The target was a ubiquinol-cytochrome c chaperone domain-containing protein from Alphaproteobacteria.

Target sequence: MVFERLFKGRNTKHAAAALYDSVVQQARRPELYTLLGVPDTIDGRFDVLVLHVHLILRRLRGDGASMTGFAQALFDALFFDMDRTLRAMGVGDMSVGKRVKDMIRAYYGRAAAYDAALQVDDDALLLDALGRNVFAGAPGPDGGVGLARYVRRSVDAIAAHSSSDILAGGVRFPDLLPMGDGV

Starting nanobody binder, numbered sequentially along the chain: QVQLQESGGGLVQAGGSLRLSCAASGSTLSGYSMGWYRQAPGKEREFVATIGWFGSTYYADSVKGRFTISRDNAKNTVYLQMNSLKPEDTAVYYCAVGEGNSLRRPSDAAYWGQGTQVTVSS

Here is the predicted structure of the unmutated complex.
Amino acid sequence: MVFERLFKGRNTKHAAAALYDSVVQQARRPELYTLLGVPDTIDGRFDVLVLHVHLILRRLRGDGASMTGFAQALFDALFFDMDRTLRAMGVGDMSVGKRVKDMIRAYYGRAAAYDAALQVDDDALLLDALGRNVFAGAPGPDGGVGLARYVRRSVDAIAAHSSSDILAGGVRFPDLLPMGDGV
Amino acid sequence: QVQLQESGGGLVQAGGSLRLSCAASGSTLSGYSMGWYRQAPGKEREFVATIGWFGSTYYADSVKGRFTISRDNAKNTVYLQMNSLKPEDTAVYYCAVGEGNSLRRPSDAAYWGQGTQVTVSS
């Protein structure tokens, strides 16, 4: 049992990295930008990536302490990627740590807004949170409704996965293609 | 706390240019978005431009193509280059910072500068 926990910790890190990579691929889907109105900018891409990672972290808190190591590994993968991005943009070694700490603080603020919005069925809070944290205050012609619907469908899809599915990196997000054309 | 100091306002003829600066001090702003608002007499304060964490820029439709926001990371300073100025651009210009990646709504701003007057004559 003790040795299994130690080896499980190494497997947990690998599984979280694999899940993170698949989440990055989902957040790069062009439909988020062309259909759902996410700004196609470096900031918009990171904002929607943070949203996806948060939905998984939210699900993992619901599983209690058994998933804490996996959730921590997923959180770490996100902020390691932010660190690398800042360095690639030329942020100096002395400054990057401070910027990442500021971004972690900003993450907790938006995470709280998303969590509050997802506790209620009415979308007013969710549209406000997405407007502030993804759309930069300028949602597309649908006012952000398409993205809000995708977020709710993603919460449901993530909730339907067992803990073993998530540990294997097998979380699937909803299709981004228009649903109910002509409905 | 964050303190914001605008400079660069003044009187200019239509078609002219001005460059506004906003220096931020107090604490680091790397986790904040920065931006510009303006308020003409008798009107609500309106969004002009914002720049995000990674340098993405957003503009009000009324200034797009004429105004350029930029950021000097080393000086913790935001600039607004205003070209092809029109009398309708006459306003007090406010620098703002906010915690989200958006300053397009006044309610998203956490800190405001004192403002600098821009007057565009015919």

All structures and binding effects described here were computed, and none was measured.

## Candidate 1

The Thr28Ser/Trp53Tyr variant was predicted to engage the target less strongly than the reference, initially the starting design, and was set aside. In the binder, CDR1 Thr28 had rested against target Lys98, while CDR2 Trp53 lay on target Met103, Ala106 and Arg110. Smaller side chains may have covered these helical surfaces less well, but the variant could not be placed reliably.

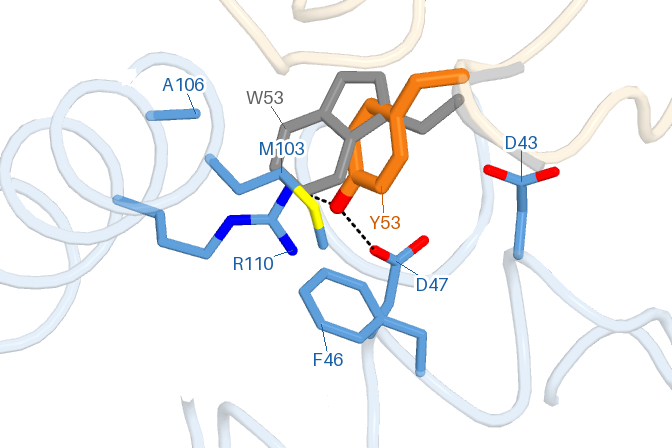
Trp53Tyr near target Asp43, Met103, Ala106 and Arg110, with the old side chain gray, the new one orange and target residues blue. Dashes in these pictures mark polar contacts in a single prediction; only those that persist from model to model count as bonds in the text.

## Candidate 2

Ser30Trp/Phe54Thr produced much weaker predicted binding and was dropped. Binder Ser30 had hydrogen-bonded to target Asp102, and Phe54 had filled a largely hydrophobic patch including target Ile42, Phe46, Leu86, Met89 and Met103. No dependable pose emerged. Tryptophan may have crowded the first site, or the small, polar threonine may have left the second underfilled.

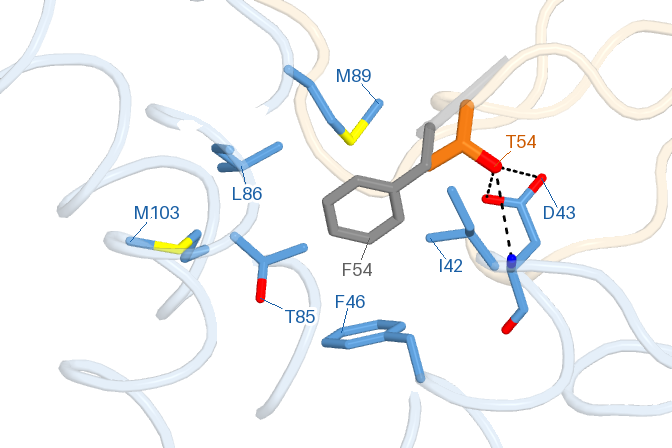
Phe54Thr among target Ile42, Phe46, Leu86, Met89 and Met103.

## Candidate 3

For Trp53Tyr/Phe54Leu, predicted binding improved relative to the reference. Binder Tyr53 kept the backbone hydrogen bond to target Asp43, added one to Arg99, and packed against Phe46 and Met103. Its hydroxyl, which tryptophan lacks, allowed hydrogen bonds to target Asp47 and Arg110. Leu54 gave up target Thr85, Leu86 and Met89 but reached Met82 and retained Ile42, Phe46 and Met103. Binder Tyr32 now lay against target Ala106.

Because Tyr53 had also appeared in candidate 1, its value seemed to depend on the accompanying replacement; leucine may have made room for it beside target Phe46. This design became the reference.

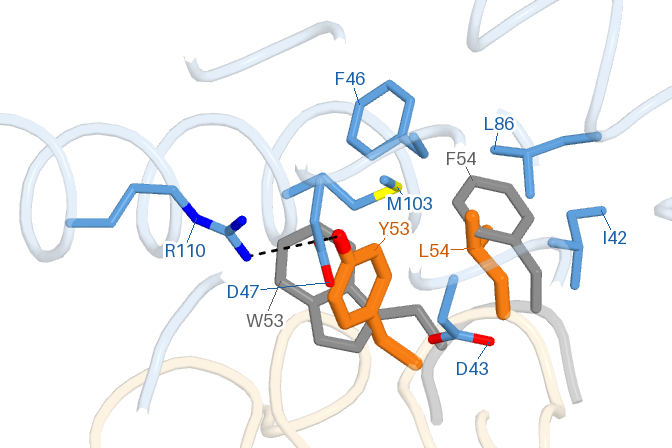
Trp53Tyr/Phe54Leu with target Ile42, Asp43, Phe46, Asp47, Met103 and Arg110.

## Candidate 4

The Gly55Ile/Asn101Gly variant was predicted to bind far less strongly than the reference and was discarded. Binder Gly55 had made a backbone hydrogen bond to target Asp43, while CDR3 Asn101 hydrogen-bonded to Asp47 and packed against Asn133. The variant's placement was uncertain. A branched residue could have strained the CDR2 turn, and glycine at 101 left no side chain for packing.

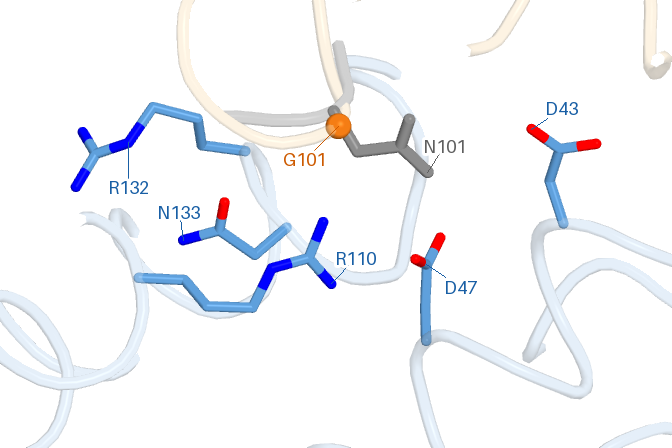
Asn101Gly near target Asp47, Arg132 and Asn133.

## Candidate 5

What Ser30Ala/Ser56Tyr produced was much weaker predicted binding, with no reliable pose, so neither replacement was kept. Both removed a small hydrogen-bonding side chain: binder Ser30 had bonded to target Asp102, and Ser56 to Thr41 and Asp43. Alanine has no hydroxyl, and that of tyrosine probably lay too far from the backbone to substitute.

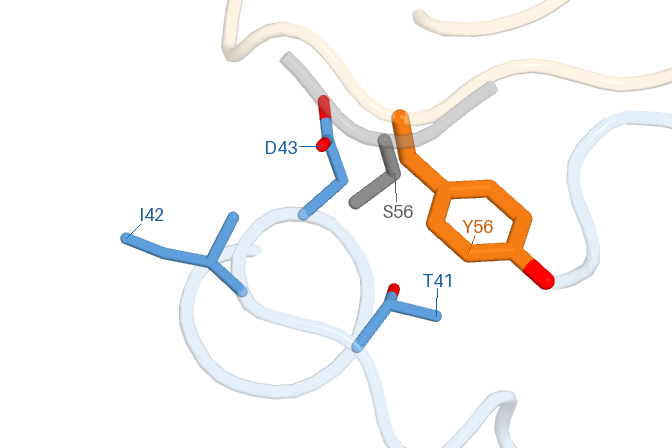
Ser56Tyr beside target Thr41, Ile42 and Asp43.

## Candidate 6

With Gly52Arg/Leu54Asn, predicted binding deteriorated sharply, and the reference stood. Binder Gly52 had only grazed target Asp43, whereas Leu54 had occupied the hydrophobic patch. Arginine added bulk close to the target, and asparagine brought a polar amide to a nonpolar surface. Either could have been costly, but the modelled arrangement was too uncertain to say.

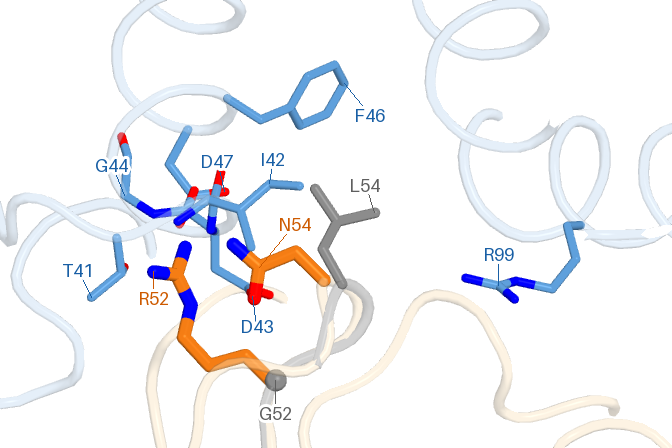
Gly52Arg/Leu54Asn laid onto the earlier design's pose, with target Ile42, Asp43, Phe46 and Asp47.

## Candidate 7

The Ser30Gln/Tyr58Asn variant engaged the target far less strongly than the reference in the prediction and was not retained. Binder Gln30 merely brushed target Lys98 and Asp102, without serine's hydrogen bond. CDR2 Asn58 made no lasting contact, whereas tyrosine had bonded to target Thr41 and packed against Ala136. Binder Leu54 also lost target Met82. Both new residues were polar, which suggested that length and shape mattered as well.

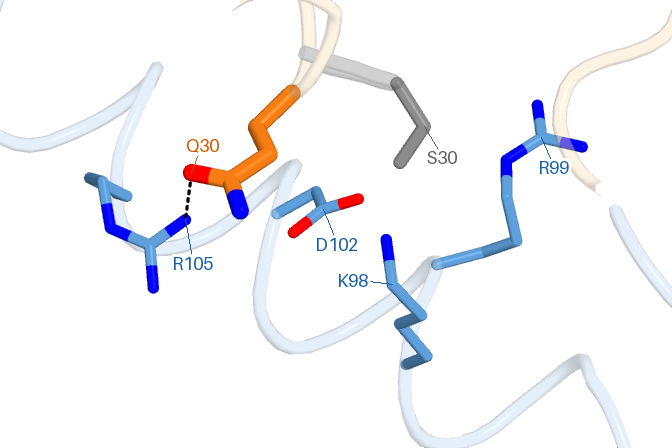
Ser30Gln near target Lys98, Arg99 and Asp102.

## Candidate 8

Gly52Lys/Ser102Gln gave much weaker predicted binding and was set aside. Lysine put a long side chain where binder Gly52 had just reached target Asp43. CDR3 Ser102 had paired backbones with target Arg132 and hydrogen-bonded to the main chain of Ala136 and Gly137. Glutamine may have been too long to sit so close to this loop, although no trustworthy pose was obtained.

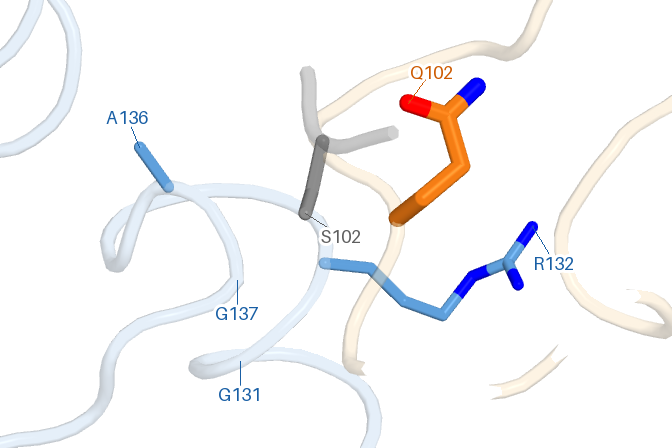
Ser102Gln beside target Arg132, Ala136 and Gly137.

## Candidate 9

For Gly31Arg/Arg104Glu, predicted binding fell far below that of the reference, which was retained. CDR1 Gly31 had lightly touched target Asp102, Met103 and Ala106. Arg31 packed against Asp102 but also approached target Arg105, a likely source of repulsion. CDR3 Glu104 kept contact with target Gly137 and lost Ala136. Binder Tyr32, Leu54 and Ser102 also lost contacts, suggesting a wider disturbance.

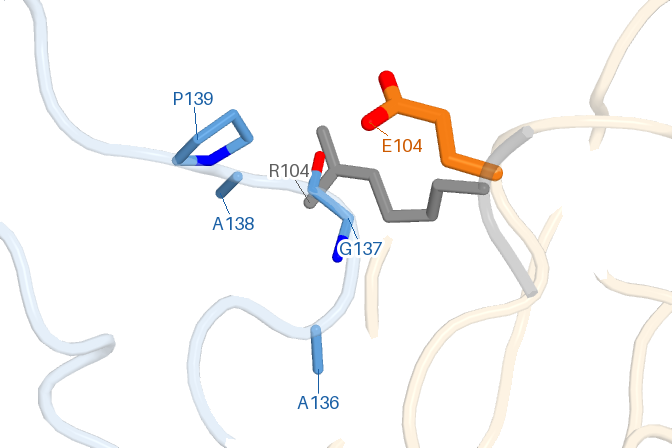
Arg104Glu near target Ala136, Gly137 and Ala138.

## Candidate 10

The Gly52Lys/Leu54Val variant was expected to bind far less strongly than the reference and was dropped. It had no well-defined pose. Valine preserved hydrophobicity at binder position 54 but may have been too short to reach target Phe46 and Met82 as leucine did. Lys52, shared with candidate 8, could equally have accounted for the loss.

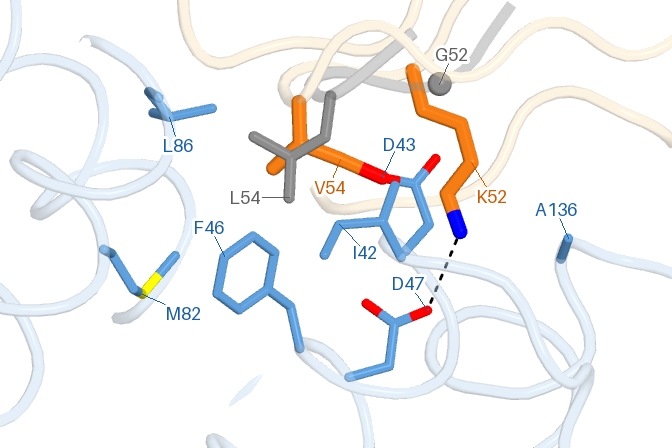
Gly52Lys/Leu54Val with target Ile42, Asp43, Phe46, Asp47 and Met82.

## Candidate 11

What Ser30Gln/Leu54Arg yielded was much weaker predicted binding, and the reference was unchanged. The variant could not be positioned with confidence. Binder Gln30 had already failed to bond to target Asp102 in candidate 7, and Arg54 introduced a charge where leucine had lain against target Ile42, Phe46 and Met103, a probable further penalty.

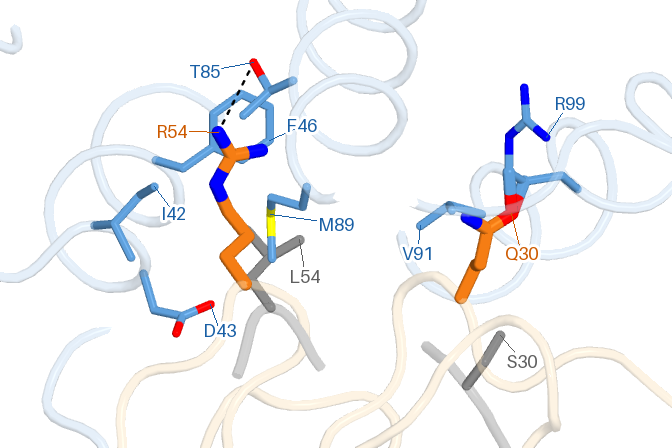
Ser30Gln/Leu54Arg with target Ile42, Phe46, Met89 and Arg99.

## Candidate 12

With Gly52Arg/Arg104Leu, predicted binding deteriorated, and neither replacement was carried forward. Unlike glycine, binder Arg52 formed a salt bridge with target Asp47, but it also came close to the like-charged Arg110. Leu104 preserved the packing on target Ala136 and Gly137. Binder Tyr32 lost target Ala106, and the hydrogen bonds from binder Tyr58 to target Thr41 and binder Asn101 to target Arg132 disappeared. The salt bridge apparently did not offset these costs.

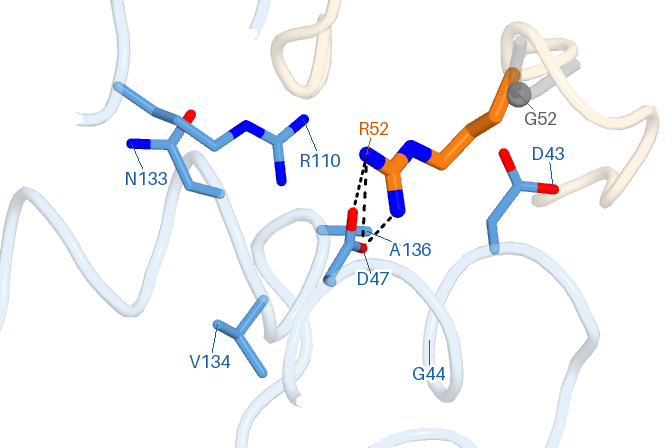
Gly52Arg near target Asp43, Asp47 and Arg110.

## Candidate 13

The Thr28Ser/Arg104Thr variant was predicted to engage the target more strongly than the reference and replaced it. Binder Ser28 hydrogen-bonded to target Asp102, as Thr28 had in the reference. Thr104 touched target Gly137 but no longer Ala136. Binder Tyr58 gained contact with Gly137, while Ser102 lost its hydrogen bonds to Ala136 and Gly137. These contacts did not readily explain the gain. Ser28 had also been present in candidate 1, so it did not guarantee improvement.

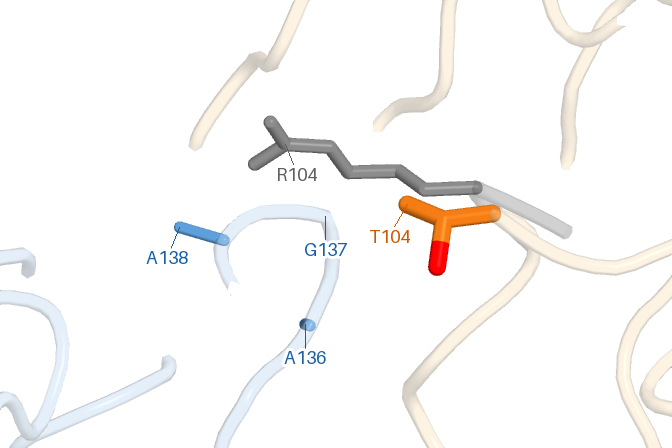
Arg104Thr beside target Ala136, Gly137 and Ala138.

## Candidate 14

Ser30Ala/Ser102Asp led to much weaker predicted binding and an unresolved pose, and was discarded. Alanine again removed the binder hydroxyl that bonded to target Asp102. Binder Ser102 had lain against target Arg132, backbone to backbone. Although aspartate might complement arginine, its charge may have been poorly tolerated near the main-chain carbonyls there. The two effects could not be separated.

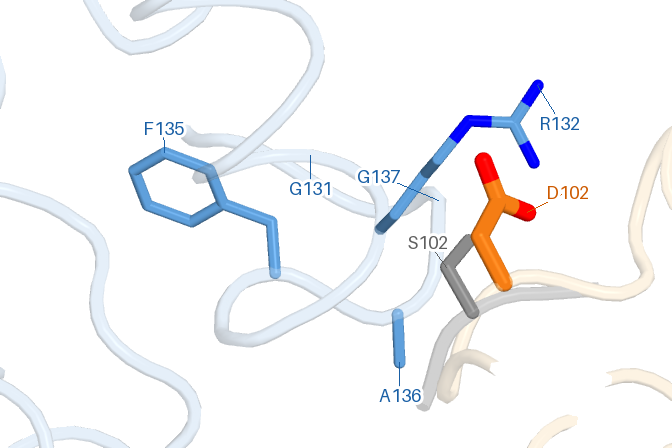
Ser102Asp near target Gly131, Arg132 and Ala136.

## Candidate 15

For Gly98Ser/Asn101Val, predicted binding improved greatly, and the variant became the reference. CDR3 position 98 made no persistent target contact as either residue. Binder Val101 gave up asparagine's hydrogen bond to target Asp47 but kept the backbone bond to Arg132 and the packing on Asp47, Asn133 and Ala136, while adding Val134. The salt bridge from binder Arg105 to target Asp128 was lost.

A compact nonpolar side chain may have suited this site better than an amide, which is costly to strip of water. Ser98 could also have contributed by shaping the loop, and neither replacement was tested alone.

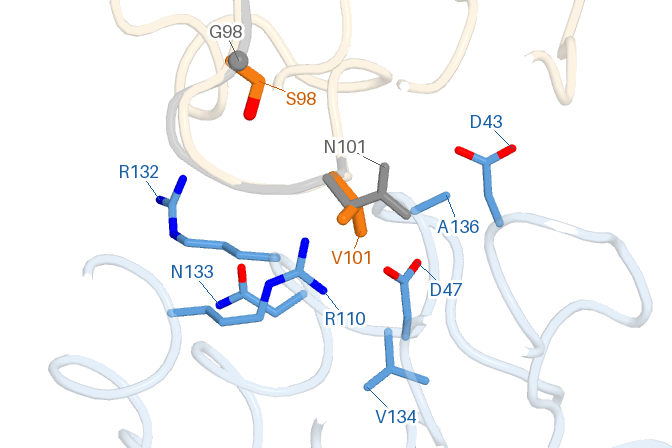
Gly98Ser/Asn101Val with target Asp47, Arg132, Asn133, Val134 and Ala136.

## Candidate 16

The Tyr53Ile/Tyr58Pro variant was modelled as binding far less strongly than the reference, without a reliable pose, and was dropped. Isoleucine lacked both the ring that binder Tyr53 laid on target Phe46 and Met103 and the hydroxyl that bonded to Asp47. Proline removed the ring that binder Tyr58 placed against target Ala136 and may have distorted the strand.

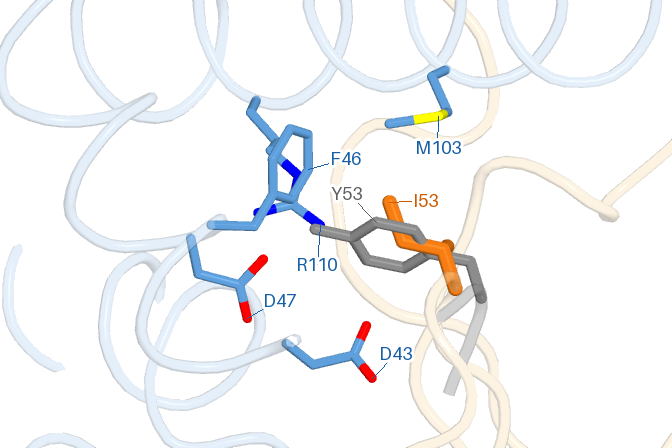
Tyr53Ile among target Phe46, Asp47, Met103 and Arg110.

## Candidate 17

What Ser28Glu/Ser30Tyr gave was much weaker predicted binding, so the reference was kept. Binder Ser28 had hydrogen-bonded to target Lys98 and Asp102. Glu28 formed a salt bridge with Lys98 but placed its negative charge near Asp102. Tyr30 packed against target Lys98, Arg99 and Asp102 without serine's hydrogen bond, and binder Val101 lost target Val134. Trading hydrogen bonds to Asp102 for a like charge probably outweighed the added contacts.

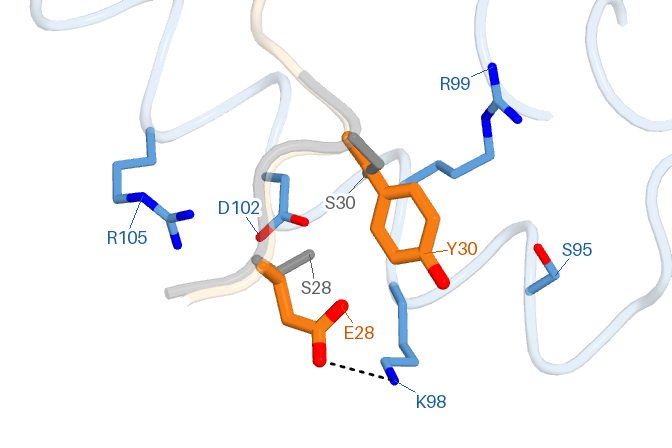
Ser28Glu/Ser30Tyr with target Lys98, Arg99, Asp102 and Arg105.

## Resulting design and target preferences

The best design was candidate 15, carrying Thr28Ser/Trp53Tyr/Phe54Leu/Gly98Ser/Asn101Val/Arg104Thr. Its interface was modelled with confidence, and its predicted binding was far stronger than that of the starting design.

Final sequence: QVQLQESGGGLVQAGGSLRLSCAASGSSLSGYSMGWYRQAPGKEREFVATIGYLGSTYYADSVKGRFTISRDNAKNTVYLQMNSLKPEDTAVYYCAVSEGVSLTRPSDAAYWGQGTQVTVSS

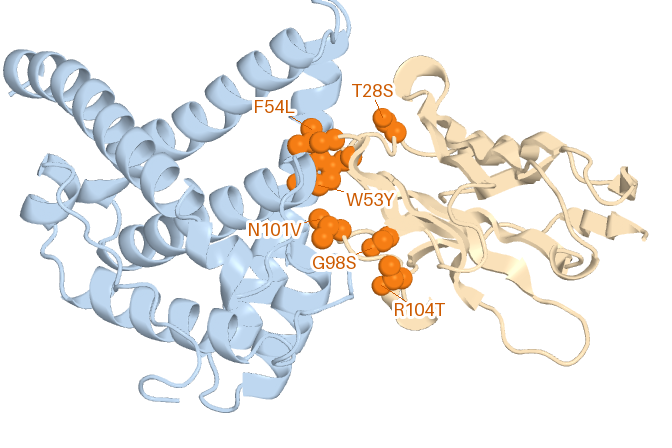
The whole final complex, with the target pale blue, the binder pale orange and side chains that differ from the start as orange spheres.

Because replacements came in pairs, preferences at single positions remained inferences. In binder CDR2, the predictions favored a hydroxyl-bearing aromatic at 53, spanning target Phe46, Met103 and Asp47, together with leucine at 54 against target Ile42, Phe46 and Met82. They also favored keeping Gly52, Gly55 and Ser56 around target Asp43, which anchored the loop's backbone, and Tyr58 against target Ala136.

In CDR1, small hydroxyl side chains at 28 and 30 suited target Asp102. In CDR3, the favored arrangement was a compact hydrophobic residue at 101 against target Val134 and Ala136, with serine at 102 beside target Arg132, which also formed a salt bridge with binder Asp108. Binder Ser98 and Thr104 accompanied gains without a clear interface role.

The predictions disfavored variants with long basic residues at binder position 52, polar or shorter ones at 54, or any tested substitute for Ser30. They also argued against adding charges where the target presented both signs together, as at Asp47 with Arg110, Lys98 with Asp102, and Asp102 with Arg105.